A histidine stood in the middle of the modelled binding site, on a helix shared with an asparagine, an aspartate and a pair of lysines. The target was UPF0122 protein KQ78_00740 from Candidatus Izimaplasma, possibly just one domain of it, and the binder was an antibody Fv.

Target sequence: MDILEKALGIIELYDLYQALLTDKQKEYFESYYFDNFSITEISENMNVSRNAIHDQLKKTVNKLNDFEEKLNLKRLGKERKNIINKLIDVSKDEEVIGLLTELKKVE

Starting design: VH: EVKLDETGGGLVQPGRPMKLSCVASGFPESISSLNWVRQSPEKGLEWVAQIFIFEFGDETYYSDSVKGRFTISRDDSKSSVYLQMNNLRAEDMGIYYCTSHEDDLYYWGQGTLVTVSA VL: DVVMTQTPLSLPVSLGDQASISCRSSQSLLDGEGNTPLHWYLQKPGQSPKLLIYKVSNRASGVPDRFSGSGSGTDFTLKISRVEAEDLGVYFCSQDLSSHTTFGGGTKLEIK

Predicted complex (target, then binder):
Amino acid sequence: MDILEKALGIIELYDLYQALLTDKQKEYFESYYFDNFSITEISENMNVSRNAIHDQLKKTVNKLNDFEEKLNLKRLGKERKNIINKLIDVSKDEEVIGLLTELKKVE
Amino acid sequence: EVKLDETGGGLVQPGRPMKLSCVASGFPESISSLNWVRQSPEKGLEWVAQIFIFEFGDETYYSDSVKGRFTISRDDSKSSVYLQMNNLRAEDMGIYYCTSHEDDLYYWGQGTLVTVSA
Amino acid sequence: DVVMTQTPLSLPVSLGDQASISCRSSQSLLDGEGNTPLHWYLQKPGQSPKLLIYKVSNRASGVPDRFSGSGSGTDFTLKISRVEAEDLGVYFCSQDLSSHTTFGGGTKLEIK
């Protein structure tokens, strides 16, 4: 429904999983999603057909979704942060709070 | 079996509109791009329009001969793509095919005939 | 626009003969990834075009191995090693590297 929410969701997955993508996949993804180039502009810049660019973008988004379905870094990261925040909320020990704060930084 | 099925062709007077439909079935996933290509004895095969389907909105492209007169659109609930043709001219006459591209797979429908005659 | 020129326009053959169809583009079809989006179609009478060969030399699913494609840059060839009756019809090449897909004018393969 919300186009902006879908865009942010895909970008969040990209931030988590981009190391598993090829350099070319990253280049096309960033051109389209970050730099806001149209398929035609990317096609002209890269001398690659519009069909090939669209196919690659679709495959990259599918791969990012598949990585999250299998690896759950986004979901588990969110659950971990929630538990850490609850522990910080109930702790009265400054050393424990300090360690939990440092643990929260370990994404 | 993968199928593309065009409907909506027929006889139309110059200057009048016509709407073509293409229904996709049998694809393992929803189609993500579709073209309209027309065929006439005088000009052979000519690309007309294309839609690329994206999560953030579609991108549409038109040949110079139809820009401003033709509009490509879709309805995912019906697995359909449409070509709205306004202000039809004699040179628009021909068989209209919808075609789909997924990776290196190219599919063509059976075609629908558009005749423009007074 | 990229102009696609096919020769011959008509190719009469006897069944069992080898056939060779040429397609020439007005500019190179080698893309920035090293691919060449040059495709071949067969249109039998009363039917829509059907994909035979994609990216110069790759046979589509179900296409017999008597069909082969070759070429690079601007010059491309479709060969049929032994023509059968089901091979008769009009052959088209196409390119979709440029902003507009364009097609050759066709080559009619017919019996002598």

All structures were predicted, and the effect of each swap was judged from the modelled interface, without any measurement. Numbering is sequential along each chain, not by an antibody scheme. Binder residues are marked heavy or light, and all others belong to the target.

At the start, heavy CDR-H2 lay against the histidine, His54, and reached toward Tyr32 and Tyr33. Heavy-chain acids paired with Lys58 and Lys59, the light chain covered the loop from Asn47 to Ser49, and both chains met at Asn51. Each mutant was made from, and compared with, the best design so far, called the template.

Heavy F56Y left predicted affinity about the same. In CDR-H2, the phenylalanine had packed against target Ile3, Lys6, Ala7 and Tyr33, whereas tyrosine kept only Ala7. This suggested some tolerance at that edge of the site.

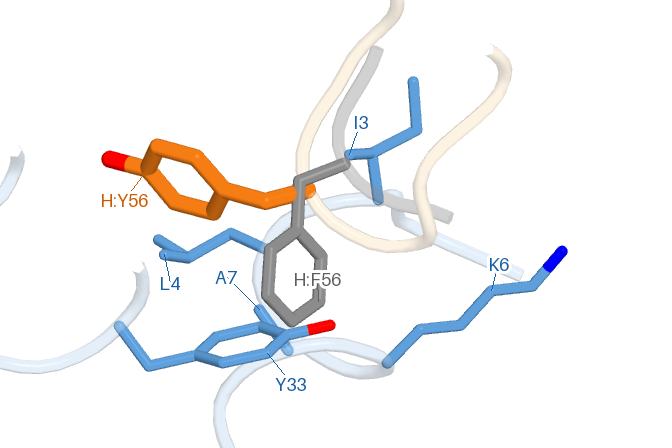
Heavy F56Y near target Ile3, Lys6, Ala7 and Tyr33, with the old side chain gray, the new one orange and target residues blue. Only one of the repeated predictions is pictured each time, with dashes for its possible hydrogen bonds; the discussion ignores those that don't recur across predictions.

Heavy F52N/F56W with light G32M was predicted to bind worse. In CDR-H2, heavy Phe52 had contacted Ile39, Arg50, Asn51 and His54, and the smaller, polar asparagine retained only His54. The tryptophan shifted toward Ile10, Tyr32 and Val61, while the CDR-L1 methionine added packing on Met46. The loss could not be assigned to one swap.

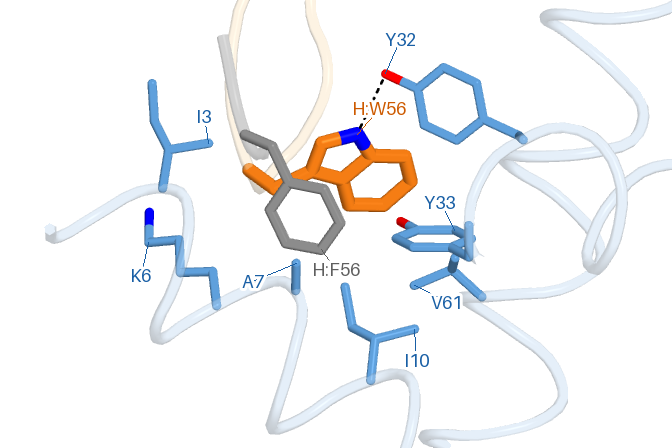
Heavy F56W among target Ile3, Ile10, Tyr32, Tyr33 and Val61.

Heavy S32H with light D31Q/S99D scored below the template. The CDR-H1 serine had hydrogen-bonded to Lys58, and histidine traded this for a backbone bond to His54. The CDR-L1 glutamine gained a bond to Ser49, and the CDR-L3 aspartate kept the backbone bond to Arg50. These exchanges offered no clear cause.

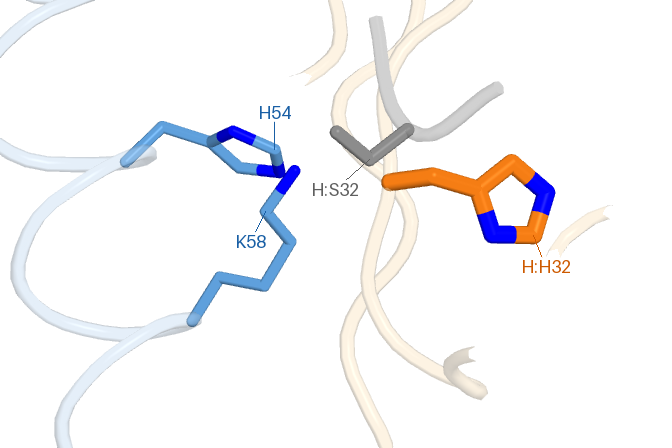
Heavy S32H beside target His54 and Lys58.

Heavy S32A/S33I with light L97V was expected to reduce affinity. Alanine could not supply the serine's hydrogen bond to Lys58, and the shorter CDR-L3 valine only grazed Val48, which leucine had packed against. Heavy Ile33 gained contact with Asn51 and His54, but placed a nonpolar group beside polar partners.

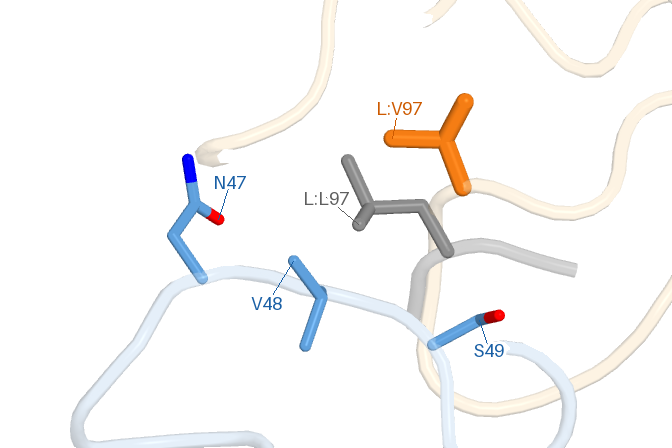
Light L97V facing target Asn47, Val48 and Ser49.

Heavy S30E/E59L with light E33Y came out level in the prediction. Heavy position 30 stayed marginal, and leucine in CDR-H2 gave up the glutamate's hydrogen bond to the Ile39 backbone. The CDR-L1 tyrosine lost the bond to Tyr28 but still packed on it and Val48, also reaching Lys24 and bonding to Glu27. Gains and losses may have cancelled.

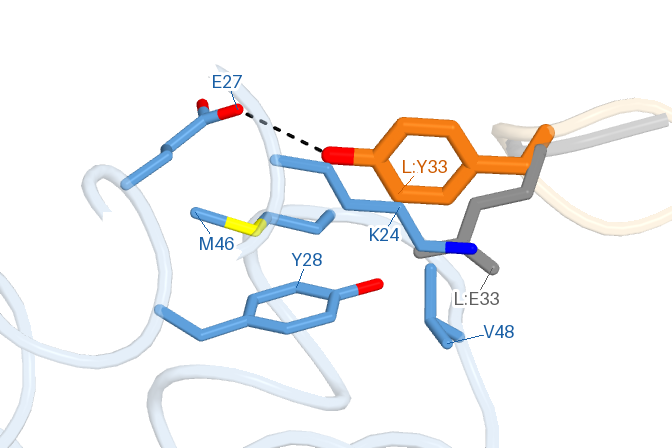
Light E33Y near target Lys24, Glu27, Tyr28 and Val48.

Heavy E29D/S30M/D103E made little difference to predicted binding. Shortening the CDR-H1 acid removed its salt bridge to Lys58, and methionine found no partner. The longer CDR-H3 acid kept the Lys59 salt bridge and lost both the backbone bond to Asp55 and the close approach to its like charge, possibly an even trade.

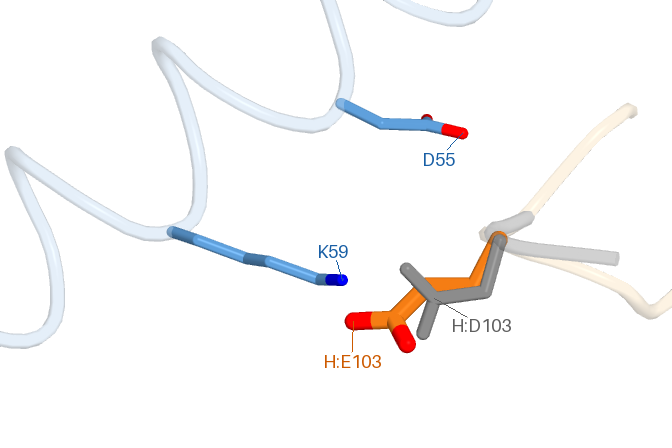
Heavy D103E beside target Asp55 and Lys59.

With heavy S32Y, expected affinity held steady. The tyrosine merely brushed His54, and Lys58 lost its bonds to heavy Ser32 and Glu29. Neighbouring heavy Ile31 moved onto His54, Lys58 and Val61, perhaps compensating. The serine's hydrogen bond was evidently dispensable.

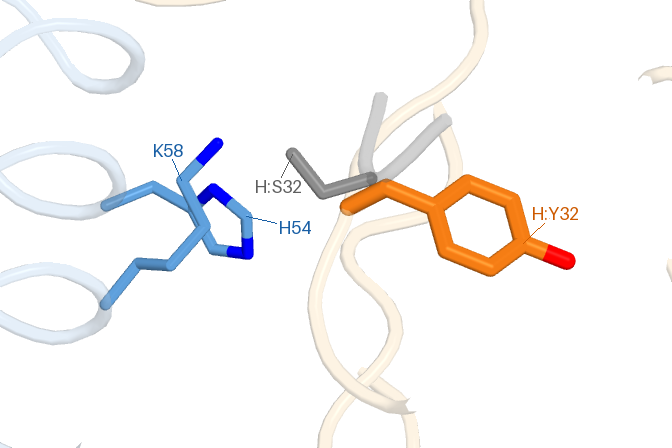
Heavy S32Y near target His54 and Lys58.

Heavy H101Y was expected to enhance affinity and became the template. The CDR-H3 histidine had packed on Asn51, and tyrosine extended that contact to Asp55. Its larger ring probably covered this helix face more fully. Elsewhere, heavy Glu55 gained a hydrogen bond to Tyr33, while heavy Glu29 lost its Lys58 salt bridge.

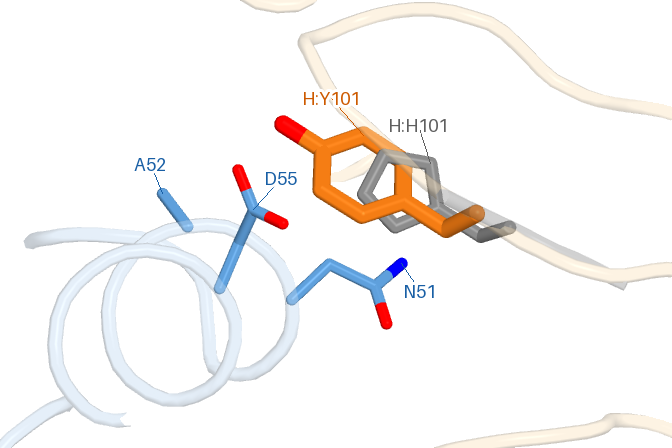
Heavy H101Y against target Asn51, Ala52 and Asp55.

Heavy S33N/I53T with light S99E scored about the same as the template. Asparagine in CDR-H1 formed a hydrogen bond to Asn51, which serine had hardly reached. Heavy position 53 and light position 99 kept their bonds to His54 and Arg50, as backbone contacts can. The new glutamate also approached target Glu44, a repulsion that may have offset any gain.

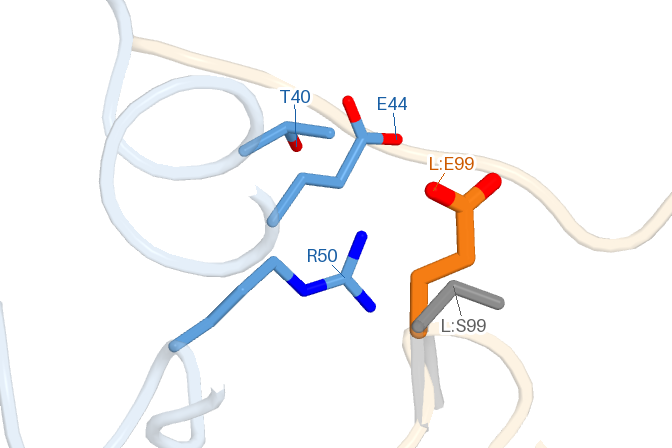
Light S99E near target Thr40, Glu44 and Arg50.

For heavy F52L, the predicted strength of binding was essentially unchanged. Leucine kept the packing on His54 and gave up Ile39 and Arg50, while nearby heavy Ser33 and Gln50 gained hydrogen bonds to Asn51 and Arg50, respectively. A smaller hydrophobic side chain apparently sufficed.

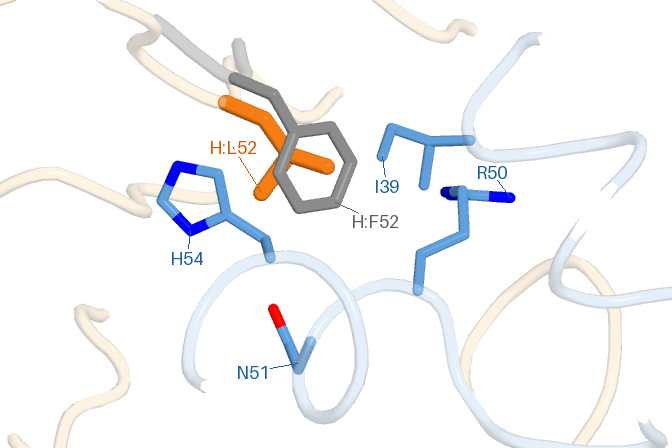
Heavy F52L among target Ile39, Arg50, Asn51 and His54.

Light S98G was predicted to bind about as well as the template. Neither serine nor glycine made lasting contact with the target from this CDR-L3 position, consistent with the neutral result.

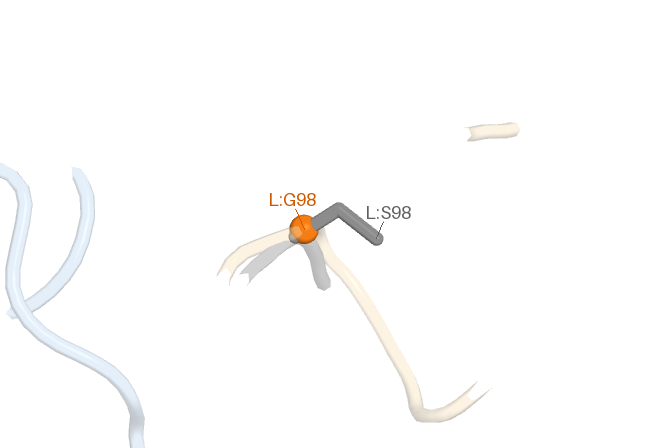
Light S98G, with no target residue close enough to be drawn.

Heavy S33N/L34A/F52L came out ahead in the prediction and was carried forward. Heavy Asn33 again bonded to Asn51, heavy Leu52 held His54, and heavy Glu29 regained Lys58. CDR-H1 position 34 touched the target with neither side chain. Since F52L alone had been neutral, the gain seemed to need one or both CDR-H1 swaps, perhaps through a better fit of the amide against Asn51.

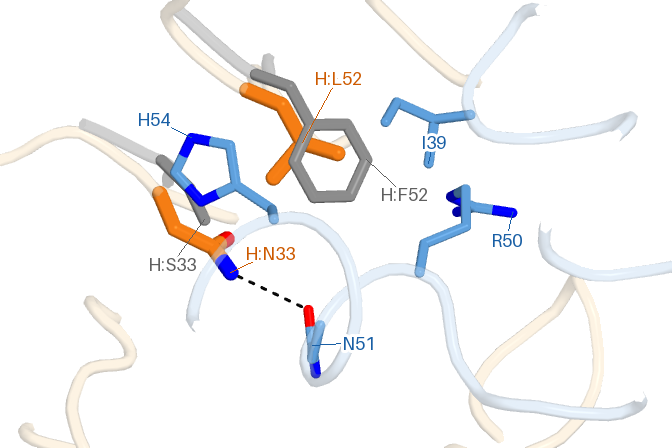
Heavy F52L and S33N near target Ile39, Arg50, Asn51 and His54.

Heavy S32V with light D96N/L97Y was expected to be a weaker binder. Valine replaced a backbone bond to His54 with packing on His54 and Lys58. In CDR-L3, asparagine preserved the Asn51 bond, but tyrosine left Val48 for Asn47. CDR-L1 also lost contacts with Asn47 and Tyr28, so the bulkier ring may have disturbed the light chain's fit.

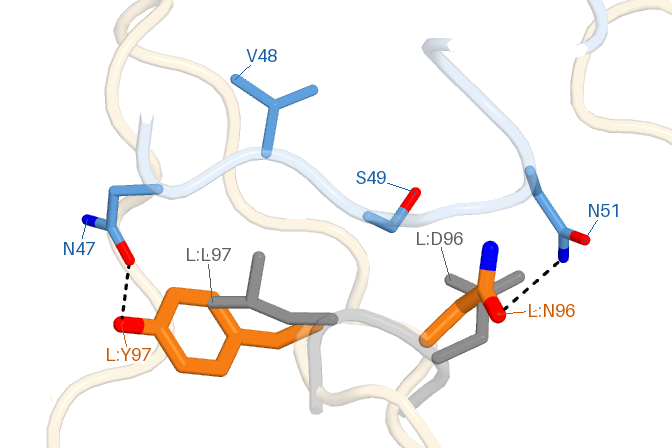
Light L97Y and D96N beside target Asn47, Val48, Ser49 and Asn51.

Predicted affinity fell with heavy N33T/F54W/E55V. Threonine lost the asparagine's hydrogen bond to Asn51, and heavy Tyr106 lost its own. In CDR-H2, tryptophan left Ile39 but bonded to Tyr32 and reached Leu57 and Lys58, while valine packed on Lys6. The thinner bonding around Asn51 was a plausible cause, though it was not isolated.

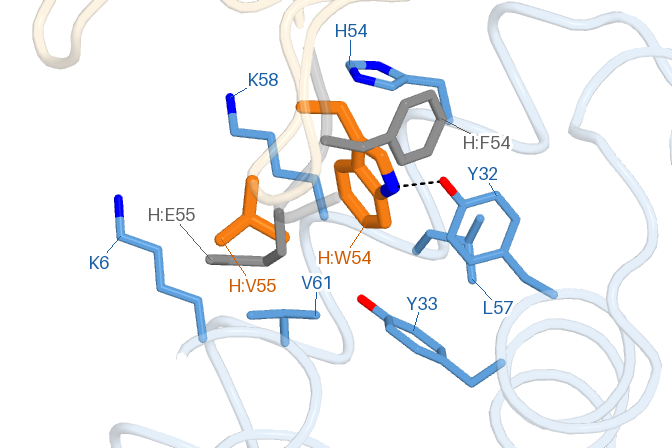
Heavy F54W and E55V near target Lys6, Tyr32, His54, Leu57 and Lys58.

Heavy I53T with light S98G/H100K was predicted to bind better and became the new template. Threonine kept the backbone bond to His54, and neither CDR-L3 position contacted the target steadily, before or after. Heavy Phe54 shifted from Ile39 and His54 toward Tyr33, Leu57 and Lys58. Any benefit was probably indirect, and no single swap could be credited.

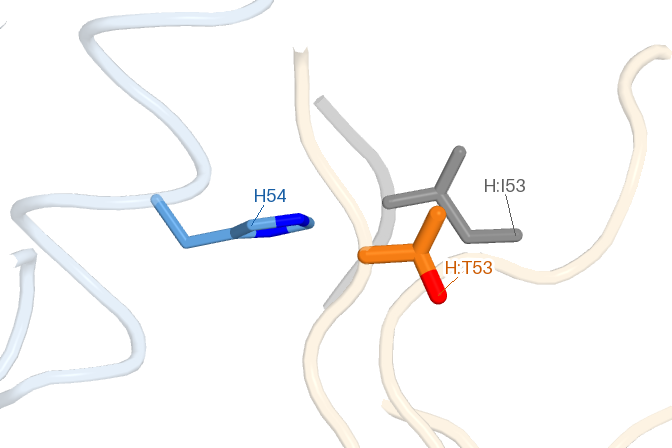
Heavy I53T beside target His54.

Heavy F56Y/Y106Q with light S99Y brought no clear change in expected affinity. Heavy Tyr56 kept most of the phenylalanine's contacts but lost Tyr33, and light Tyr99 retained the backbone bond to Arg50. Glutamine in CDR-H3 gave up the tyrosine's bond to Asn51, so not every partner of that residue appeared necessary.

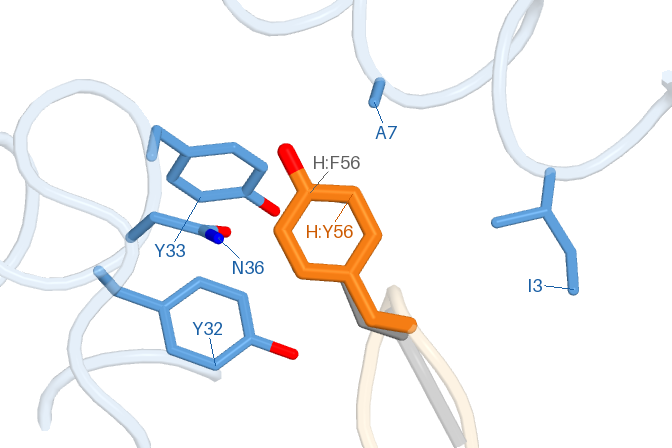
Heavy F56Y near target Ile3, Ala7, Tyr32 and Tyr33.

Heavy L52D with light D31I/E33V scored far below the template. The aspartate formed a salt bridge with Arg50, but put a charge where leucine had packed, likely at a cost in shedding water. Light Ile31 kept Val48 and added Asn47, whereas light Val33 lost the glutamate's hold on Tyr28 and Val48. Heavy Glu59 also slipped from Ser38 and Ile39, so both chains may have contributed.

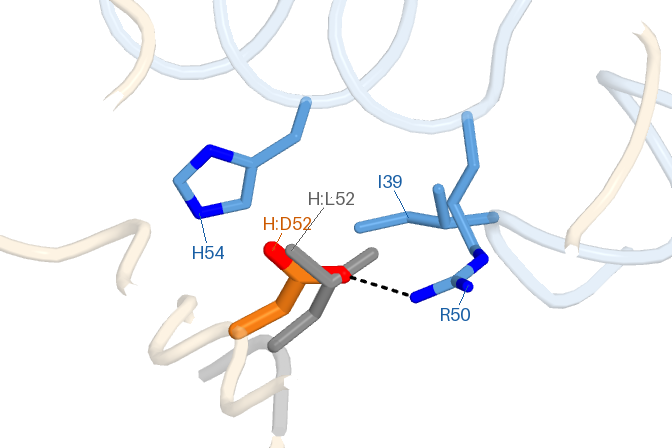
Heavy L52D among target Ile39, Arg50 and His54.

Light D31V/G32Y/D96N was expected to reduce affinity. Valine lost the aspartate's packing on Val48, tyrosine lost the glycine's backbone bond to Asn47, and asparagine no longer bonded to Asn51. Light Glu33 also stopped packing on Tyr28 and Val48, suggesting that CDR-L1 as a whole had loosened.

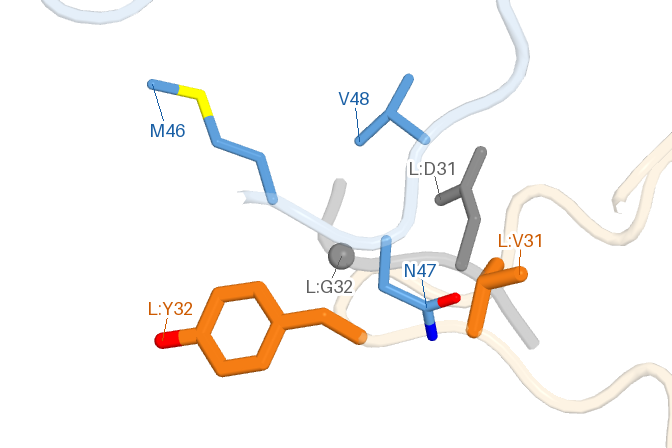
Light G32Y and D31V near target Met46, Asn47 and Val48.

The best design combined heavy S33N/L34A/F52L/I53T/H101Y with light S98G/H100K. It was predicted to bind far better than the start, with a confidently modelled interface.

Final design: VH: EVKLDETGGGLVQPGRPMKLSCVASGFPESISNANWVRQSPEKGLEWVAQILTFEFGDETYYSDSVKGRFTISRDDSKSSVYLQMNNLRAEDMGIYYCTSYEDDLYYWGQGTLVTVSA VL: DVVMTQTPLSLPVSLGDQASISCRSSQSLLDGEGNTPLHWYLQKPGQSPKLLIYKVSNRASGVPDRFSGSGSGTDFTLKISRVEAEDLGVYFCSQDLGSKTTFGGGTKLEIK

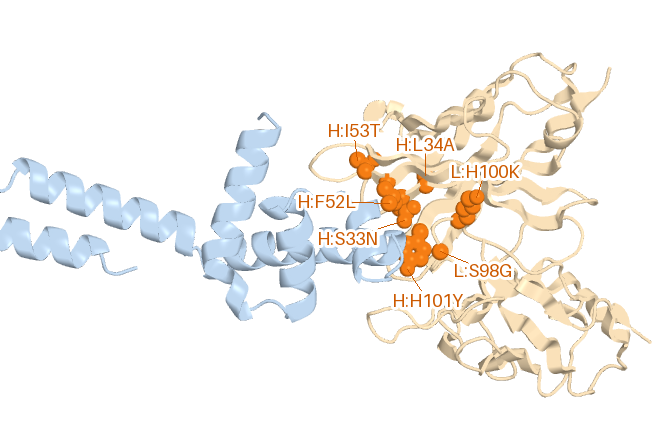
The whole final complex, with the target pale blue, the binder pale orange and side chains that differ from the start as orange spheres.

The predictions favored close coverage of target Asn51, His54 and Asp55. Tyrosine at heavy 101 was the only gain traced to a single swap. Around it, the best design placed asparagine at heavy 33 and aspartate at light 96 to bond with Asn51. Heavy 52 accepted phenylalanine or leucine against His54, while asparagine and aspartate there appeared only in mutants that scored lower.

Farther out, the favored design kept aromatic rings at heavy 54 and 56 against target Tyr32 and Tyr33, heavy Glu59 and framework Tyr61 at Thr40, and acids at heavy 102 and 103 for Lys58 and Lys59. The first two pairs and the acid at heavy 102 were features retained, not shown to be essential. On the light chain, position 33 suited a side chain long enough to reach Tyr28, either glutamate or tyrosine, while light 99 bonded through its backbone and tolerated variety.

The predictions argued for caution with polar residues at heavy 52, a short side chain at light 33, and any replacement of light Asp31, Gly32, Asp96 or Leu97. Every mutant with such a swap came out behind, although each carried other swaps too. Keeping the light chain seated on target Asn47 and Val48 looked safer than adding bulk there.